# Minibinder design against the immunity protein CdiI

The target is the ribonuclease toxin immunity protein CdiI from Pasteurellaceae.

Target sequence: MKYFANFIGKLTTCFGTSETLAPSEKLKGLIISIQNNIIPKYTPIRESSPDGLSSCLHLMKDCVIEDQEFAAAYHCYIDAIYNDGVFLRAMYYILVEKDGYCPEWVACYYPEWNCPDPDLHFEGVRFEIGGISDIQCRADVPEEVAFFYLKKACERFMELHPEKEYSDYLQLMLDNWKPL

Starting binder sequence: LSPSFVEDMQAYIFAFEILMALLDVFKELGDRENVAKVYAMFIKTLKEMISDQERYIKENPGEDEEMIKTLKQQIKEAREFIEEFIKEKEKYEQ

All structures and binding effects described here are computed, not measured.

## 1. Leucine 19 to tryptophan

Mutating leucine 19 to tryptophan in the binder's first helix lowers predicted affinity. Both side chains contact target Ile34, but the pose shifts, and binder Glu7, Asp8 and Ala11 lose contacts with target Ser24, Lys26 and Leu27, respectively. The indole is probably too bulky here. The starting design remains the template, the best design so far.

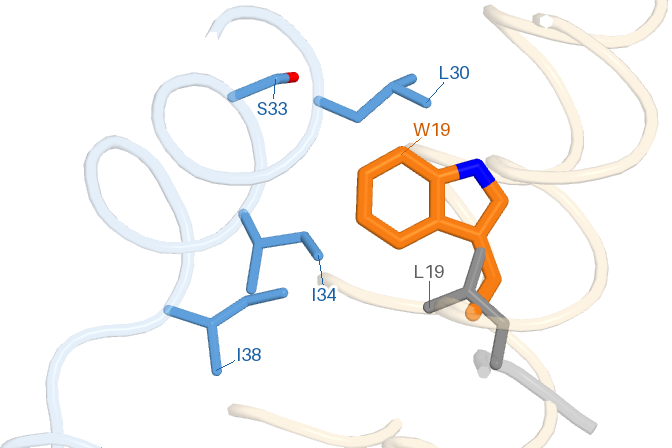
Leucine 19 to tryptophan near target Leu30, Ser33, Ile34 and Ile38, with the old side chain gray, the new one orange and target residues blue. Here and below, any dashes link polar atoms that lie close in one sampled model; only those that persist from model to model count as bonds in the text.

## 2. Isoleucine 18 to alanine, leucine 29 to lysine

This candidate changes isoleucine 18 to alanine and leucine 29 to lysine in helix 1, and predicted affinity holds about level. Ala18 only grazes target Ile34, which isoleucine rested against. Lys29 gives up leucine's contacts with target Leu172 and Asn176 and just brushes Glu165. Neither mutation is kept.

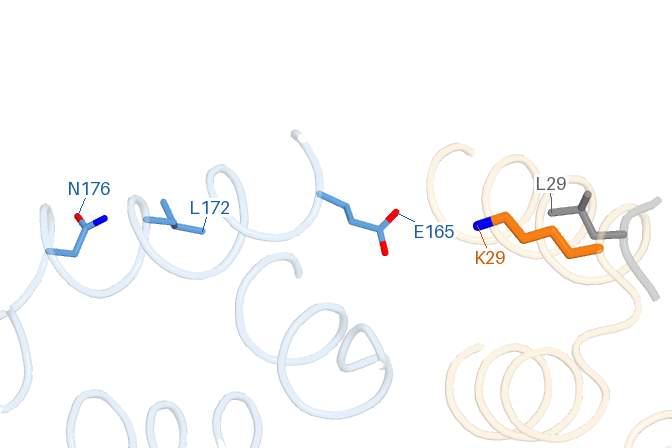
Leucine 29 to lysine, with target Glu165, Leu172 and Asn176.

## 3. Leucine 1 to valine, alanine 21 to threonine

Leucine 1 to valine, paired with alanine 21 to threonine, makes little difference to the calculation. The N-terminal residue loses target Phe15, and position 21 in helix 1 loses its faint contact with target Tyr92 and Glu97. These contacts appear dispensable, and the template stands.

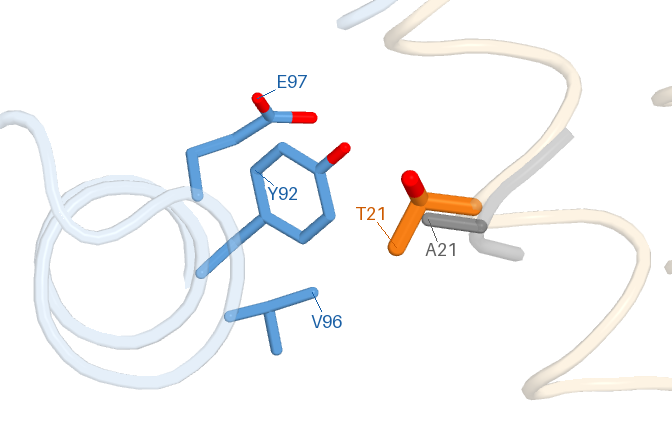
Alanine 21 to threonine, with target Tyr92, Val96 and Glu97.

## 4. Leucine 46 to isoleucine

With leucine 46 to isoleucine in helix 2, predicted affinity is essentially unchanged. Either isomer lies against target Phe4, so this hydrophobic contact seems indifferent to where the side chain branches. Leucine stays.

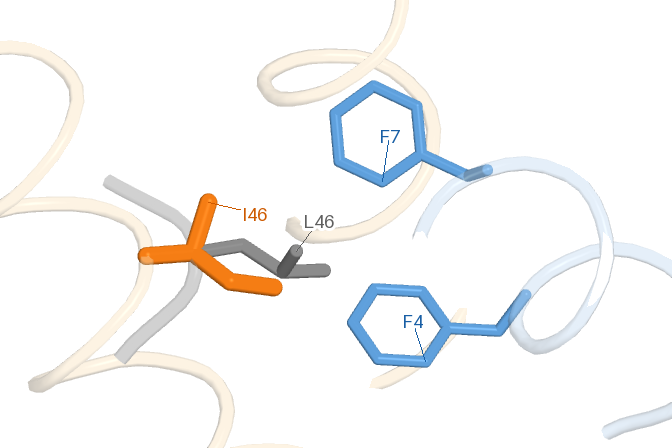
Leucine 46 to isoleucine, with target Phe4 and Phe7.

## 5. Lysine 44 to leucine, phenylalanine 81 to tryptophan

The calculation is neutral toward lysine 44 to leucine combined with phenylalanine 81 to tryptophan. Position 44 in helix 2 loses only a glancing contact with target Ser33. In helix 3, the larger ring meets the same aromatic cluster as before: target Tyr3, Phe4 and Phe7. The template is unchanged.

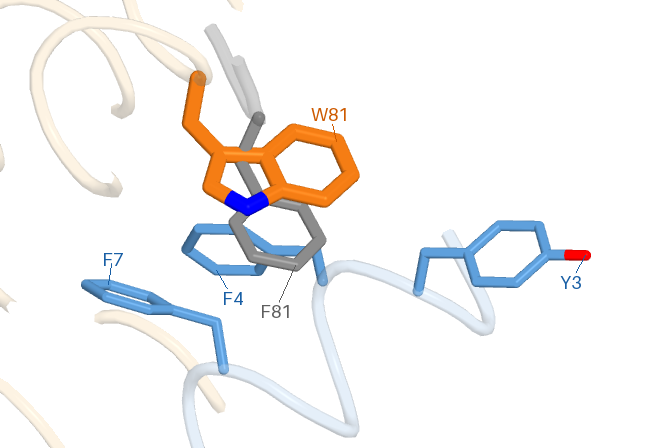
Phenylalanine 81 to tryptophan, with target Tyr3, Phe4 and Phe7.

## 6. Leucine 29 to lysine, glutamine 74 to phenylalanine

When leucine 29 to lysine accompanies glutamine 74 to phenylalanine, predicted affinity rises. In helix 3, Gln74 touches target Leu11 and Phe15, while Phe74 also reaches Phe7, Lys10 and Cys14. A nonpolar ring plausibly suits this largely hydrophobic helix face better than an amide does.

Lys29 trades target Leu172 and Asn176 for a salt bridge with Glu165, which it did not form in candidate 2. Neither mutation is tested alone, so the gain belongs to the pair. Both enter the template.

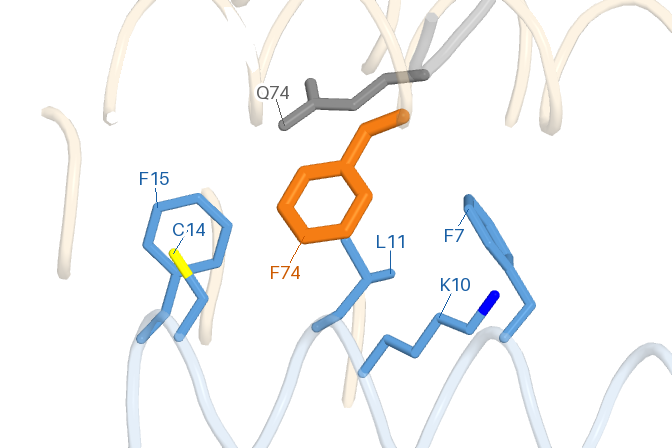
Glutamine 74 to phenylalanine, with target Phe7, Lys10, Leu11, Cys14 and Phe15.

## 7. Glutamate 17 to phenylalanine

Glutamate 17 to phenylalanine in helix 1 is disfavored by the calculation. The glutamate skims target Leu172, whereas the ring settles against target Ile8. Binder Phe26 also loses target Glu165, but these changes do not clearly explain the decline. Glu17 is retained.

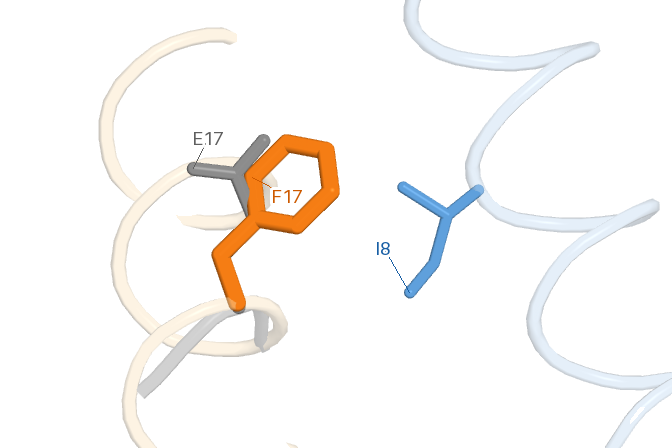
Glutamate 17 to phenylalanine, with target Ile8.

## 8. Methionine 41 to asparagine

Changing methionine 41 to asparagine in helix 2 leaves predicted affinity about the same. Methionine lies across target Ser33, Asn37 and Ile38. Asparagine loses Asn37, keeps Ile38 and hydrogen-bonds to Ser33, perhaps an even trade on this partly polar surface. The template keeps methionine.

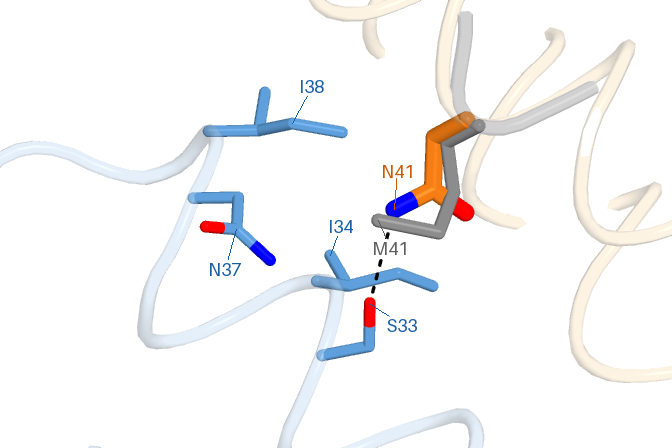
Methionine 41 to asparagine, with target Ser33, Ile34, Asn37 and Ile38.

## 9. Methionine 49 to glutamate

Predicted affinity falls sharply with methionine 49 to glutamate in helix 2. Met49 nestles against target Phe7 and Leu11. The candidate cannot be placed reliably on the target, so its contacts are unknown. A likely cause is the cost of burying a carboxylate against nonpolar side chains. The mutation is dropped.

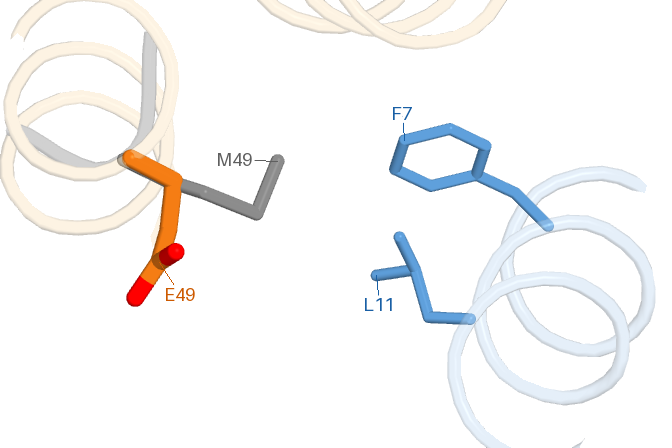
Methionine 49 to glutamate, with the candidate overlaid on the template's pose beside target Phe7 and Leu11.

## 10. Leucine 1 to glutamate

Leucine 1 to glutamate has no appreciable effect on predicted affinity. Glu1 finds no stable partner, and both it and binder Leu71 are out of contact with target Phe15. As in candidate 3, the N-terminal contact seems to matter little. The template carries on unchanged.

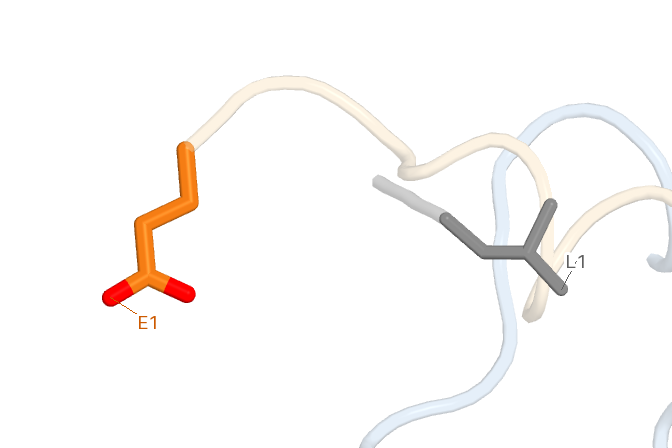
Leucine 1 to glutamate, with the old binder overlaid on the new pose and no target residue near enough to draw.

## 11. Valine 25 to alanine, phenylalanine 81 to histidine

Together, valine 25 to alanine and phenylalanine 81 to histidine are favored by the calculation. Ala25 in helix 1 keeps valine's contacts with target Lys164 and Glu165, and His81 stays against target Tyr3, Phe4 and Phe7. Elsewhere, binder Glu7 gains target Ala22, while binder Ile13 and Phe14 lose target Thr12 and Leu27, respectively. The contacts give no clear reason for the gain, and neither mutation can be credited alone. This candidate becomes the template.

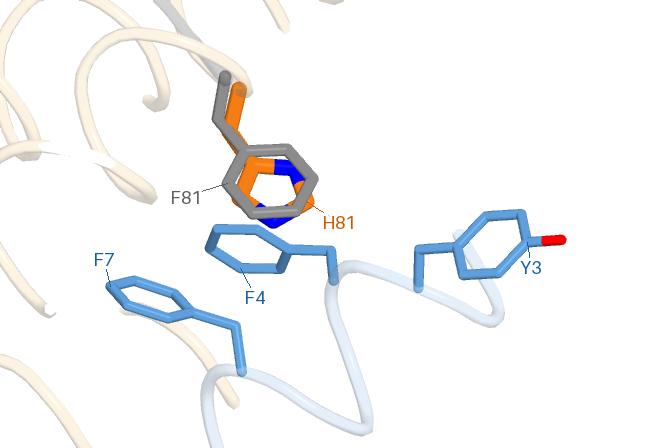
Phenylalanine 81 to histidine, with target Tyr3, Phe4 and Phe7.

## 12. Glutamine 10 to glycine

Glutamine 10 to glycine in helix 1 raises predicted affinity. Gln10 touches target Phe15 and hydrogen-bonds to its backbone, whereas glycine only lightly meets target Leu21. Binder Phe14 regains target Leu27, and binder Met41 loses target Asn37.

The result is surprising, since a hydrogen bond disappears and glycine usually destabilizes helices. Removing the side chain may let the helix sit more comfortably on the target, though the contacts do not establish this. Gly10 joins the template.

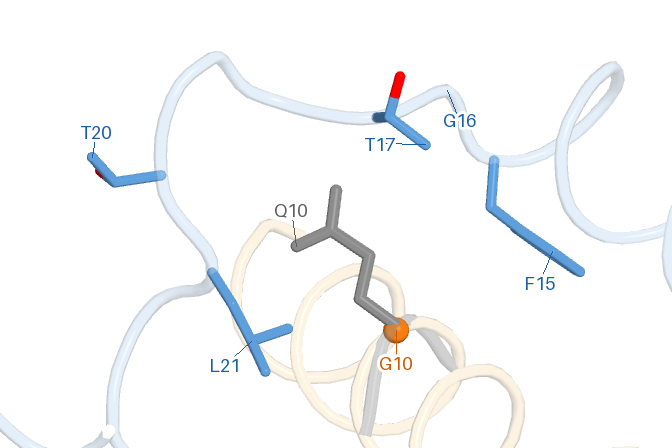
Glutamine 10 to glycine, with target Phe15, Gly16, Thr17, Thr20 and Leu21.

## 13. Leucine 22 to asparagine

Leucine 22 to asparagine in helix 1 is strongly disfavored by the calculation. Leucine fits against target Ile38, Ile39 and Glu165, while asparagine leaves them for Tyr42. Further away, binder Phe14 loses target Val96 and Met173, and binder Ala21 loses target Asp168. Leu22 appears to be a hydrophobic anchor that a short amide cannot replace, and it stays.

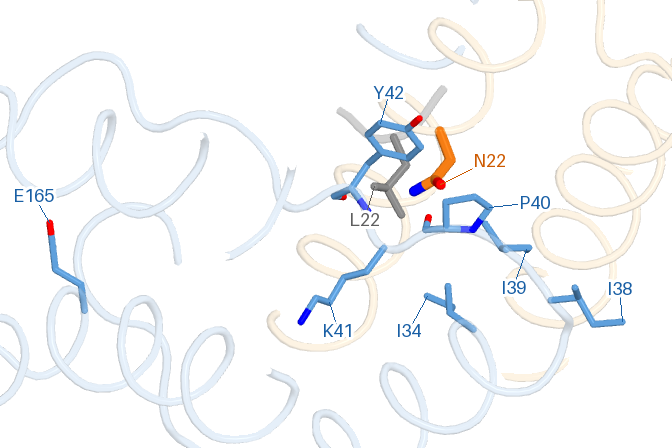
Leucine 22 to asparagine, with target Ile34, Ile38, Ile39, Pro40, Lys41, Tyr42 and Glu165.

## 14. Alanine 15 to valine, methionine 41 to phenylalanine

With alanine 15 to valine and methionine 41 to phenylalanine, predicted affinity falls. Val15 in helix 1 meets target Leu30, as alanine does. Phe41 adds target Ile34 to methionine's Ser33 and Ile38, but binder Phe14 loses target Leu27. Added bulk at either position could be crowding the interface. Neither mutation is adopted.

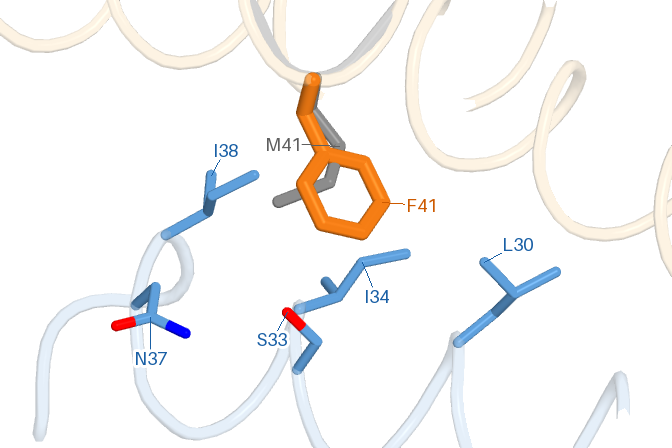
Methionine 41 to phenylalanine, with target Leu30, Ser33, Ile34, Asn37 and Ile38.

## 15. Isoleucine 13 to leucine

Predicted affinity stays about level for isoleucine 13 to leucine in helix 1. Leucine keeps target Leu11 and extends to Ile8 and Thr12, while binder Met20 loses target Ala5. The broader contact brings no net benefit, so isoleucine remains.

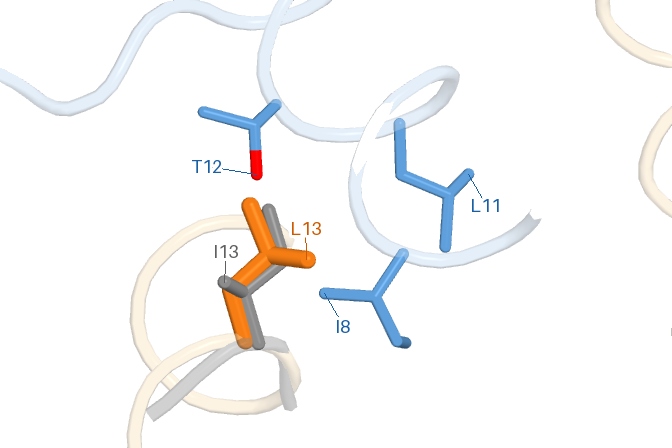
Isoleucine 13 to leucine, with target Ile8, Leu11 and Thr12.

## 16. Glutamate 7 to serine, asparagine 34 to lysine

Glutamate 7 to serine plus asparagine 34 to lysine is neither favored nor disfavored by the calculation. The shorter Ser7 in helix 1 loosens the contact with target Ala22. In helix 2, Asn34 scarcely reaches target Ile38 and Pro40, whereas lysine hydrogen-bonds to the Ile38 backbone. The effects may cancel or both be small. The template stands.

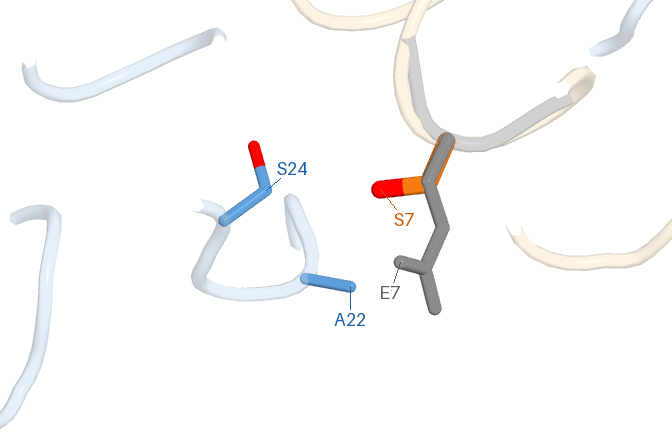
Glutamate 7 to serine, with target Ala22 and Ser24.

## 17. Methionine 20 to isoleucine, leucine 23 to valine

Combining methionine 20 to isoleucine with leucine 23 to valine in helix 1 hardly moves predicted affinity. Ile20 keeps target Phe4 but loses Met1 and Ala5, and Val23 retains leucine's contact with target Met1. This patch seems to tolerate shorter hydrophobic side chains. Neither is carried forward.

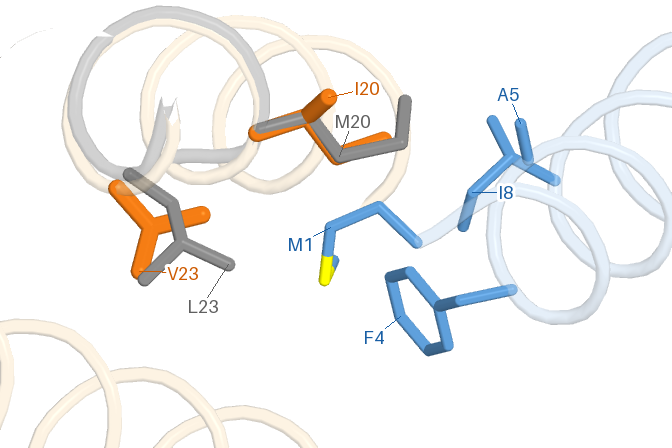
Methionine 20 to isoleucine and leucine 23 to valine, with target Met1, Phe4, Ala5 and Ile8.

## 18. Aspartate 52 to leucine

Aspartate 52 to leucine in helix 2 brings predicted affinity down. Aspartate forms a salt bridge with target Lys26, while leucine has no lasting target contact. Binder Asp8 also loses Lys26, and binder Glu7 loses target Ala22. The charge pair probably helps hold this region in place, and Asp52 is kept.

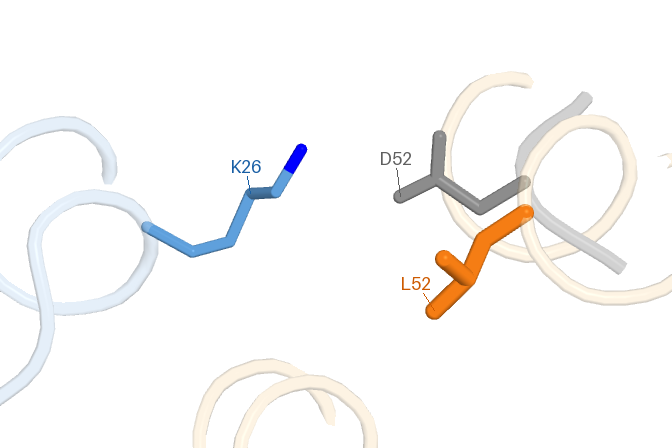
Aspartate 52 to leucine, with target Lys26.

## The final design and what CdiI wants

Candidate 12 is the best overall, with a confidently modelled interface and predicted affinity far above the starting design's. It carries glutamine 10 to glycine, valine 25 to alanine, leucine 29 to lysine, glutamine 74 to phenylalanine and phenylalanine 81 to histidine.

Final binder sequence: LSPSFVEDMGAYIFAFEILMALLDAFKEKGDRENVAKVYAMFIKTLKEMISDQERYIKENPGEDEEMIKTLKQFIKEAREHIEEFIKEKEKYEQ

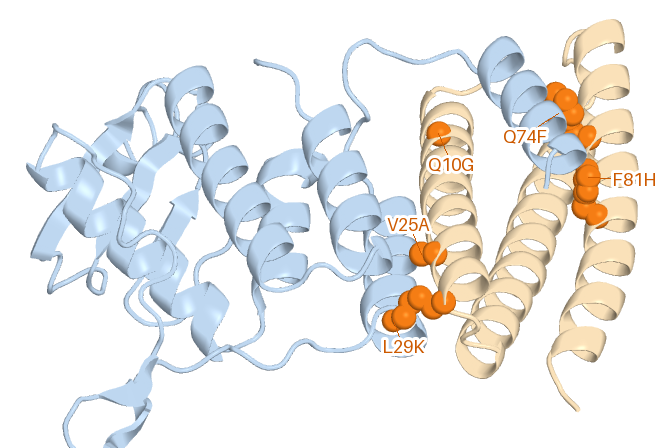
The final complex, with the target pale blue, the binder pale orange and side chains that differ from the start shown as orange spheres.

The predictions favor hydrophobic side chains on the target's nonpolar patches. The clearest cases are binder Met49 against target Phe7 and Leu11, and binder Leu22 against target Ile38 and Ile39. Binder Phe74 covers the helix face from target Phe7 to Phe15, although its gain is shared with Lys29. Binder Phe14, never mutated here, also sits in a broad, mostly hydrophobic site that includes target Leu27, Val96 and Met173.

Charged target residues appear to want opposite charges: binder Asp52 for target Lys26 and, less certainly, binder Lys29 for target Glu165. The calculation favors glycine at binder position 10, and alanine at 25 together with histidine at 81. Binder positions 1, 13, 20, 23 and 46 tolerate the mutations tried.

The predictions argue against glutamate at binder position 49, asparagine at 22 and removing the charge at 52. They also disfavor tryptophan at 19, phenylalanine at 17, and enlarging 15 and 41 together. On this target, added bulk or extra contacts alone do not ensure higher predicted affinity.